The starting design was a 66-residue helical minibinder against the ribonuclease P protein component from Saprospirales.

Target: MSGFTRQERLKSRKTIGRLMKEGHTYMAYPLRVSWLEGCDDAGGTQVAVSVPKRHFKTAVQRNRLKRRIREAYRLHKEEWYARLGDRPVSLMLMYIAKEELPYREIEAGIAKMIRKFSD

Starting design: QNYEEYFEKAVKFLKKKGFSDDDAVYYAENILKMAEKLLKEDPDFSFEEWLEMLLAIFEEYVDDED

The two are predicted to dock like this:
């Protein structure tokens, strides 16, 4: 719907809950990354994106940021999968900058996420 | 202190999203613990802000209609 295929969206209440319980976190500014190796049959990476309402008051602004984060992920997806191999991953991306950054800086965050990823 | 207030708020939110009483309690505990972890790692956000961000994922991504 927002630039992800249905298989790429993190939608399962159970999986999101497990990510909250057991997820590993690391910084890839302007993103805080949380991830868990999946145990569902979905295969590949499933992604959720969060933008804080407290700092971004309109839905239009928040949806624009989410769209930019999703687009940056999509453009680097092949590199991400090359890093992961066949491992299924549940991925949560949280935007932590307190202002709307240029797309280039959001894309740099995705690149950092990939480079810093370790199991 | 404020933990109990935030915990009850999270449980209420999850029950509105269709979780059973037992599941709402279970996931609220996990969410608050993740918020505490994130607060320690990134103090620029308050505990309440981290909690809000984590609950928003449930609000946006829990719906399986698509």
């Amino acid at each position: 719907m927002s630039g992800f295929t249905r298989q790429e969206r993190l939608k399962s209440r159970k999986t999101i809950g497990r990510l909250m319980k057991e997820g590993h976190t690391y910084m890839a500014y302007p993103l805080r990354v949380s991830w868990l190796e999946g145990c569902d049959d979905a295969g590949g990476t499933q992604v959720a994106v969060s933008v804080p309402k407290r700092h971004f008051k309109t839905a239009v602004q928040r949806n624009r940021l989410k769209r930019r984060i999703r687009e940056a992920y999509r453009l680097h997806k092949e590199e991400w999968y090359a890093r992961l191999g066949d491992r299924p991953v549940s991925l949560m991306l949280m935007y932590i900058a307190k202002e709307e950054l240029p797309y280039r800086e959001i894309e740099a965050g995705i690149a950092k996420m990939i480079r810093k990823f370790s199991d | 202190q404020n933990y109990e207030e935030y915990f009850e708020k999270a449980v209420k939110f999850l029950k509105k999203k269709g979780f059973s009483d037992d599941d709402a309690v279970y996931y609220a505990e996990n969410i608050l613990k993740m918020a505490e972890k994130l607060l320690k790692e990134d103090p620029d956000f308050s505990f309440e802000e981290w909690l809000e961000m984590l609950l928003a994922i449930f609000e946006e991504y829990v719906d399986d209609e698509d």

The binder's second and third helices lay across a target helix and the neighboring strands. Binder I31, M34, L38, M53, L54, I57 and F58 covered a hydrophobic patch formed by target I16, M20, M92 and M94. Around it, binder E41, E49, E59 and E60 formed salt bridges with target R32, R54, K53 and K66, respectively. All structures and binding effects here are computed estimates that only experiments could confirm.

Each trial changed binder residues in the reference, meaning the best design up to that point, and was compared with it.

Trial 1 combined Y26E, K37A and D66Y and was expected to leave affinity about the same. The second helix lost hydrogen bonds from Y26 to target K21 and from K37 to the backbone of target G23, while the new terminal tyrosine rested against target K14. Either those bonds mattered little or the new contact offset them. The starting design remained the reference.

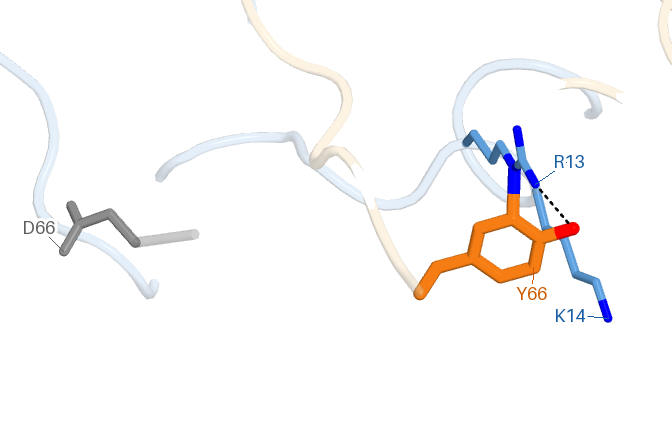
D66Y is shown near target R13 and K14, with the old binder laid onto the new pose and, as in all close-ups, the old side chain gray, the new one orange and target residues blue. Here and below, any dashes link polar atoms that lie close in one sampled model; the discussion ignores those that don't recur across predictions.

In trial 2, K37Y and L54F were expected to reduce affinity. Y37 lay against target T25 in place of the lysine's hydrogen bond. F54, in the third helix, kept the leucine's contacts with target M20 and M92 and added M94. However, binder M34 lost target T25 and binder L38 lost target M94, suggesting that the larger rings displaced their neighbors. Neither change was kept.

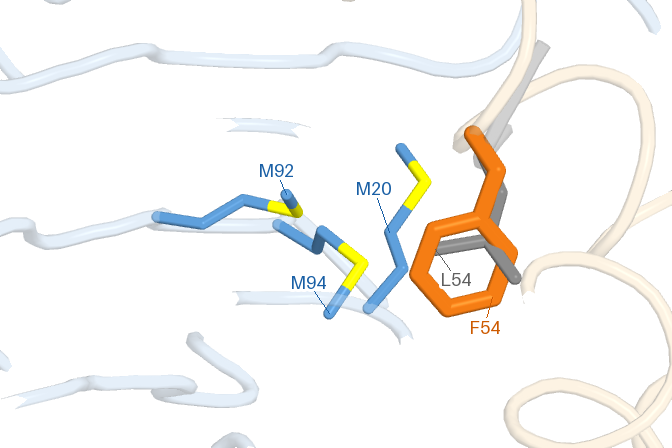
L54F is shown with target M20, M92 and M94.

Trial 3 introduced F45M and Y61E, with little expected effect on affinity. In the loop before the third helix, M45 retained only target I96 of the phenylalanine's partners P52, I96 and K98. Y61 had touched target L10, A48 and V49 and hydrogen-bonded to R70 and the V49 backbone, whereas E61 found no stable partner. Both aromatic rings thus appeared dispensable, though the reference was unchanged.

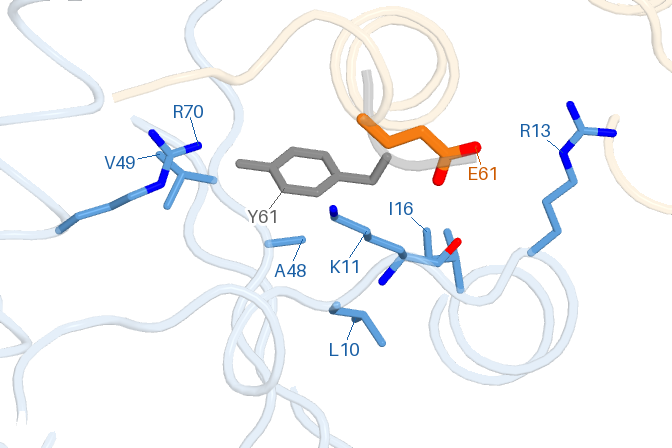
Y61E is shown with target L10, K11, R13, I16, A48, V49 and R70.

F45L and E48K, in trial 4, also left predicted affinity essentially level. Like methionine, leucine at 45 touched only target I96, so a smaller hydrophobic side chain seemed sufficient. Position 48 had no lasting target contact with either charge. The pair was not adopted.

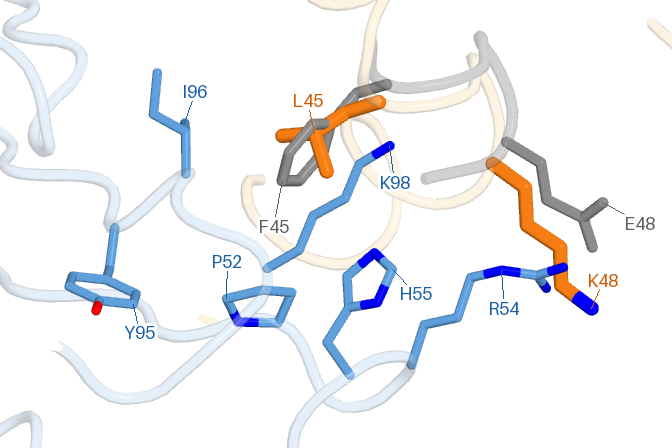
F45L and E48K are shown with target P52, R54, H55, Y95, I96 and K98.

Trial 5 brought together D42Y, L54W and I57N, which were expected to reduce affinity sharply. The variant could not be placed reliably on the target. In the reference, D42 touched target M27, L54 met M20 and M92, and I57 sat among I16, M20, S50 and M92. A bulky tryptophan and a polar asparagine may both have suited this hydrophobic center poorly, but the discarded changes were not tested separately.

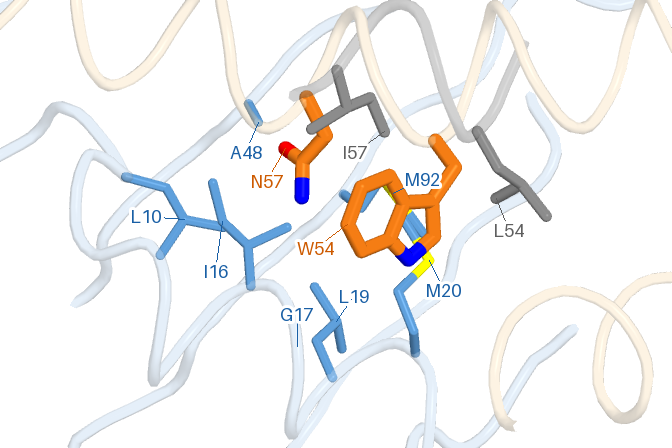
I57N and L54W are shown with target L10, I16, G17, L19, M20, A48 and M92, with the variant laid onto the earlier design's pose.

With E60M and Y61W in trial 6, affinity was expected to fall. M60 exchanged a salt bridge to target K66 for contact with L10, and W61 lay against target K11 without the tyrosine's hydrogen bonds. Since trial 3 had tolerated losing those bonds, the missing charge or the tryptophan's bulk was the likelier cost. Both changes were dropped.

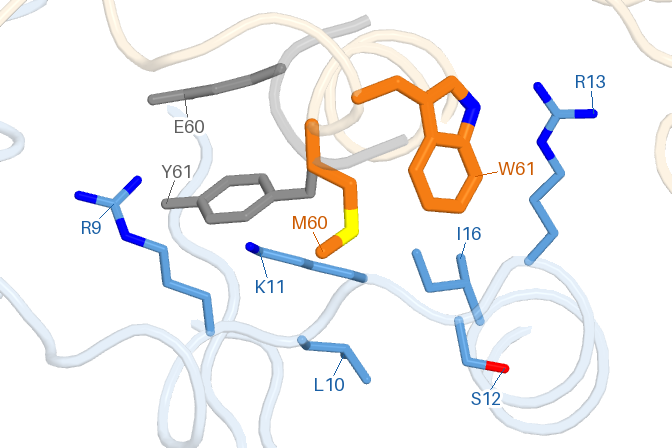
Y61W and E60M are shown with target R9, L10, K11, S12, R13 and I16, with the old binder laid onto the new pose.

Trial 7 paired I31M with I57Y, and the expected loss of affinity was large. No dependable binding arrangement emerged, and the reference stood. Both isoleucines had contacted target M20. Together with trial 5, this suggested that position 57 needed a compact hydrophobic side chain, although I31M could have contributed.

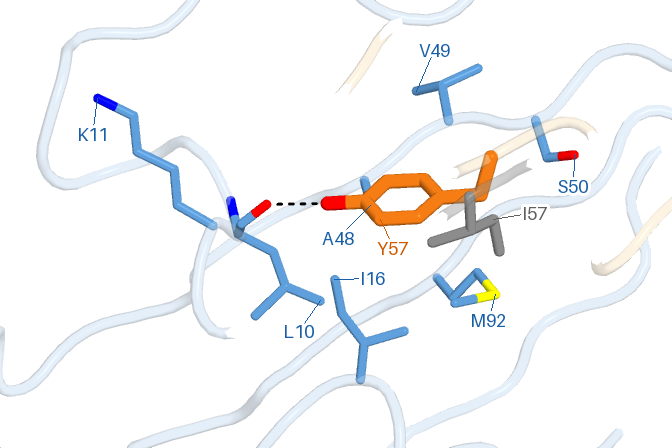
I57Y is shown with target L10, K11, I16, A48, V49, S50 and M92.

Trial 8 made D44S and D66Q, which were expected to enhance affinity. S44 preserved the backbone hydrogen bond to target K98, while Q66 gave up the aspartate's marginal contacts with target R6 and R9. These contacts did not explain the gain. The variant became the reference, and in its model binder E48 paired with target R54, and binder E60 with target K66 and R70.

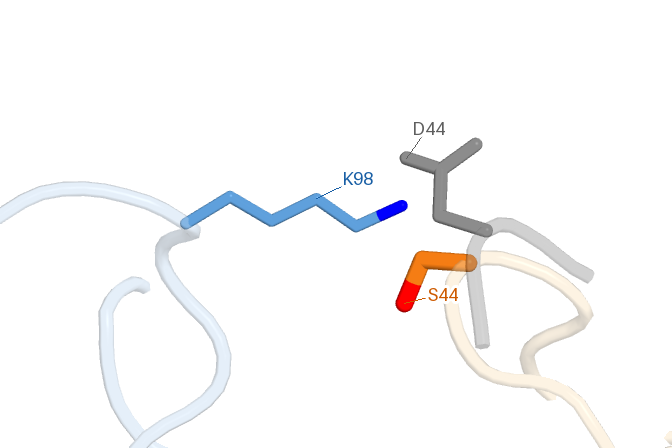
D44S is shown beside target K98.

For A56L and E60S in trial 9, the expectation was reduced affinity. A56, in the third helix, had only grazed target S50, and leucine reached P52 and K53. S60 hydrogen-bonded to target K66 but lacked the glutamate's salt bridges. The added packing may not have repaid the lost charge pairing, and the variant was set aside.

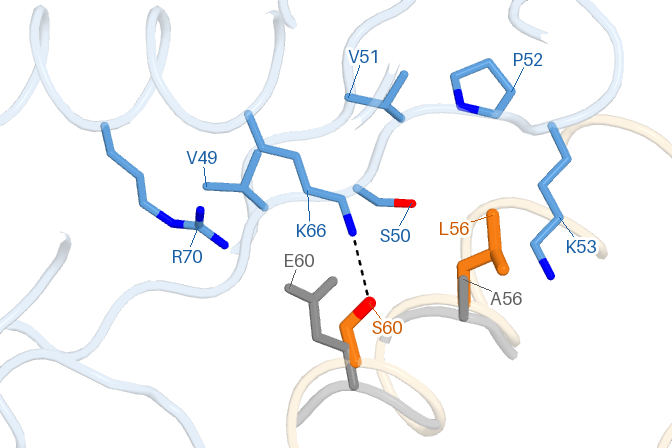
E60S and A56L are shown with target V49, S50, V51, P52, K53, K66 and R70.

M34D and E60M followed in trial 10 and were expected to reduce affinity greatly. The binder's position became uncertain, and neither was retained. M34 had covered target M20, G23 and T25, where an aspartate would probably bury an unpaired charge. E60M again removed an acid facing target K66 and R70, though it had been compatible with a defined pose in trial 6.

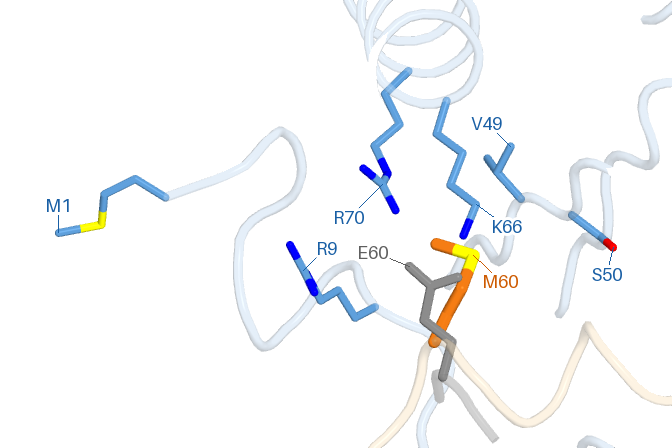
E60M is shown with target M1, R9, V49, S50, K66 and R70.

Trial 11 tested L38A and E48D, and predicted affinity declined. L38 had rested on target T25 and M94, whereas alanine only brushed R32. D48 scarcely reached target R54, losing the glutamate's salt bridge. Both side chains were plausibly too short, and binder M34 also lost contact with target G23 and T25. The reference stayed in place.

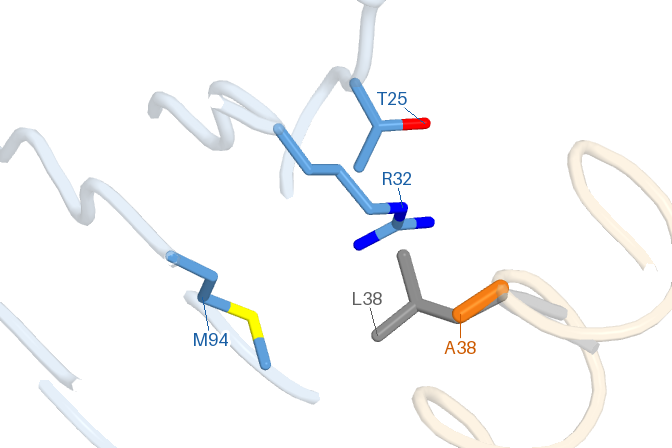
L38A is shown with target T25, R32 and M94.

In trial 12, F19Y, N30Y and M34V were expected to lower affinity steeply. The model offered no trustworthy complex. F19 had contacted target R13, while N30 and M34 shared target M20. Valine is shorter than methionine and less favorable in a helix, and tyrosine at 30 may have crowded the interface, but the cause was unresolved. None was carried forward.

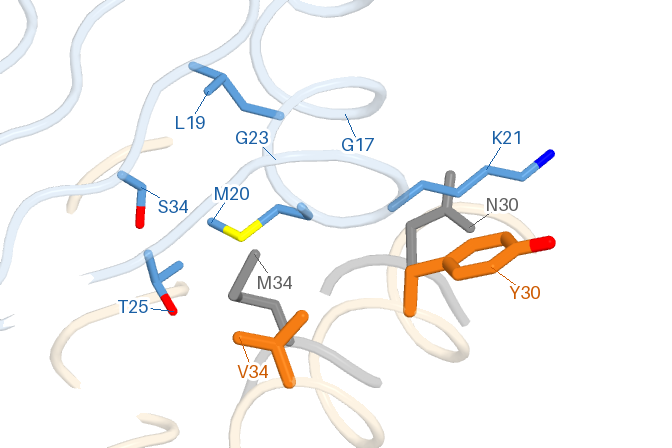
M34V and N30Y are shown with target G17, L19, M20, K21, G23, T25 and S34.

Trial 13 combined N30L, F45L and Y61D and was expected to enhance affinity. L30 lay against target G17 and K21, where asparagine had met M20 and K21, and L45 again kept only target I96. D61 traded the tyrosine's packing and hydrogen bonds for salt bridges with target R9 and R70. Better charge matching and a helix-favoring leucine at 30 could both have helped. Acidity alone was not a sufficient explanation, since E61 had found no partner in trial 3. This variant became the reference.

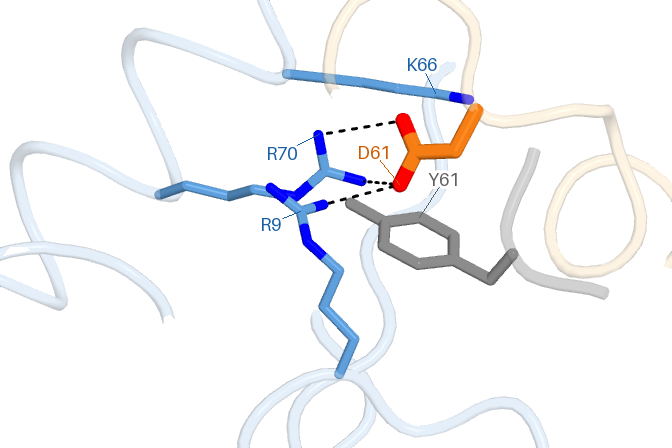
Y61D is shown with target R9, K66 and R70, with the old binder laid onto the new pose.

A56D and E65N, in trial 14, were expected to make little difference to affinity. Unlike the barely engaged alanine, D56 hydrogen-bonded to target S50 and the V51 backbone and paired with K66. Position 65 stayed free, and binder E49 lost its salt bridge to target K98. The cost of stripping water from the aspartate may have canceled its new bonds. The reference was retained.

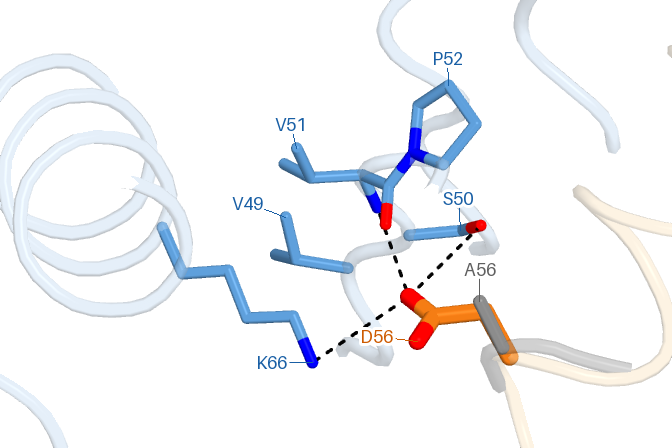
A56D is shown with target V49, S50, V51, P52 and K66.

Trial 15 introduced M34F, D64P and E65N, and expected affinity held roughly steady. F34 kept target M20 but exchanged M92 for T25. In the tail, P64 replaced salt bridges to target R9 and R70 with a backbone hydrogen bond to R13, which N65 also grazed. The tail seemed able to trade partners at little cost, and the changes were not kept.

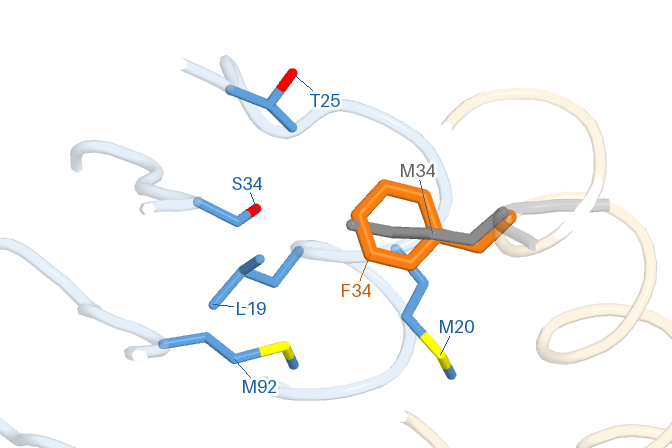
M34F is shown with target L19, M20, T25, S34 and M92.

Trial 16 paired M34F with E49D, with no appreciable change in affinity expected. F34 again met target M20 and T25, supporting tolerance for a large hydrophobic residue there. D49 kept the hydrogen bond to target H55 and formed a salt bridge with R54 instead of K98. The reference did not change.

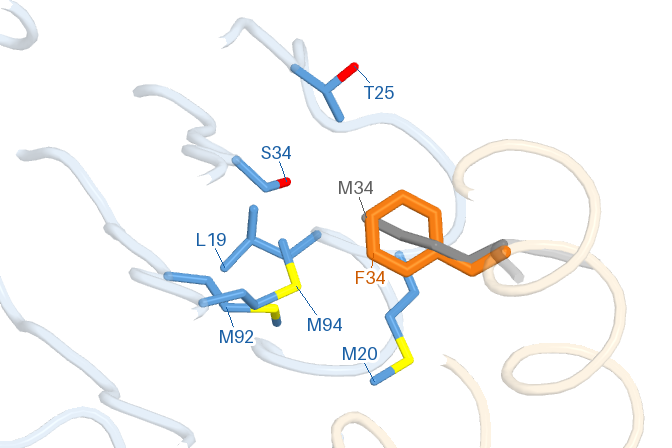
M34F is shown with target L19, M20, T25, S34, M92 and M94.

The best design came from trial 13 and carried N30L, D44S, F45L, Y61D and D66Q. Its interface was modelled with confidence, and it was expected to have much higher affinity than the start.

Final design: QNYEEYFEKAVKFLKKKGFSDDDAVYYAELILKMAEKLLKEDPSLSFEEWLEMLLAIFEEDVDDEQ

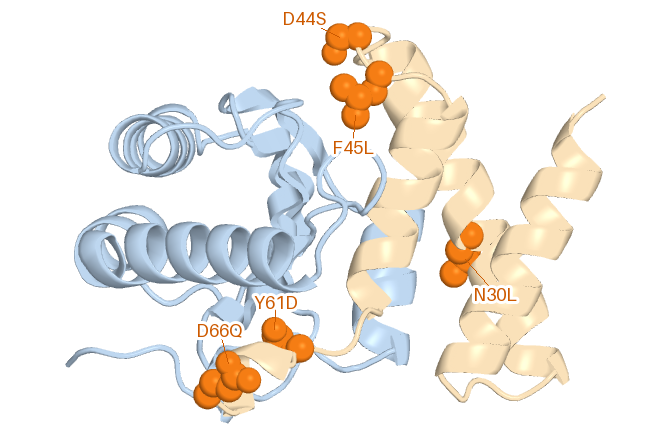
The final complex is shown with the target pale blue, the binder pale orange and side chains that differ from the start as orange spheres.

Overall, the predictions favored a closely fitted hydrophobic center over target I16, M20, M92 and M94, supplied by binder I31, M34, L38, M53, L54, I57 and F58. Position 34 accepted methionine or phenylalanine, and leucine served at 30 and 45. At the basic rim, they favored acids that could reach a partner: binder E41 for target R32, E48, E49 and E52 around R54, E59 for K53, and D61 for R9 and R70.

The predictions argued against aromatic bulk at binder 54 or 57, polar residues at 34 or 57, and shortening 34 or 38. Every variant that replaced binder E60 also fared worse, although it had no steady contact in the final model. Because changes were always tested in groups, these preferences for single positions remain inferences.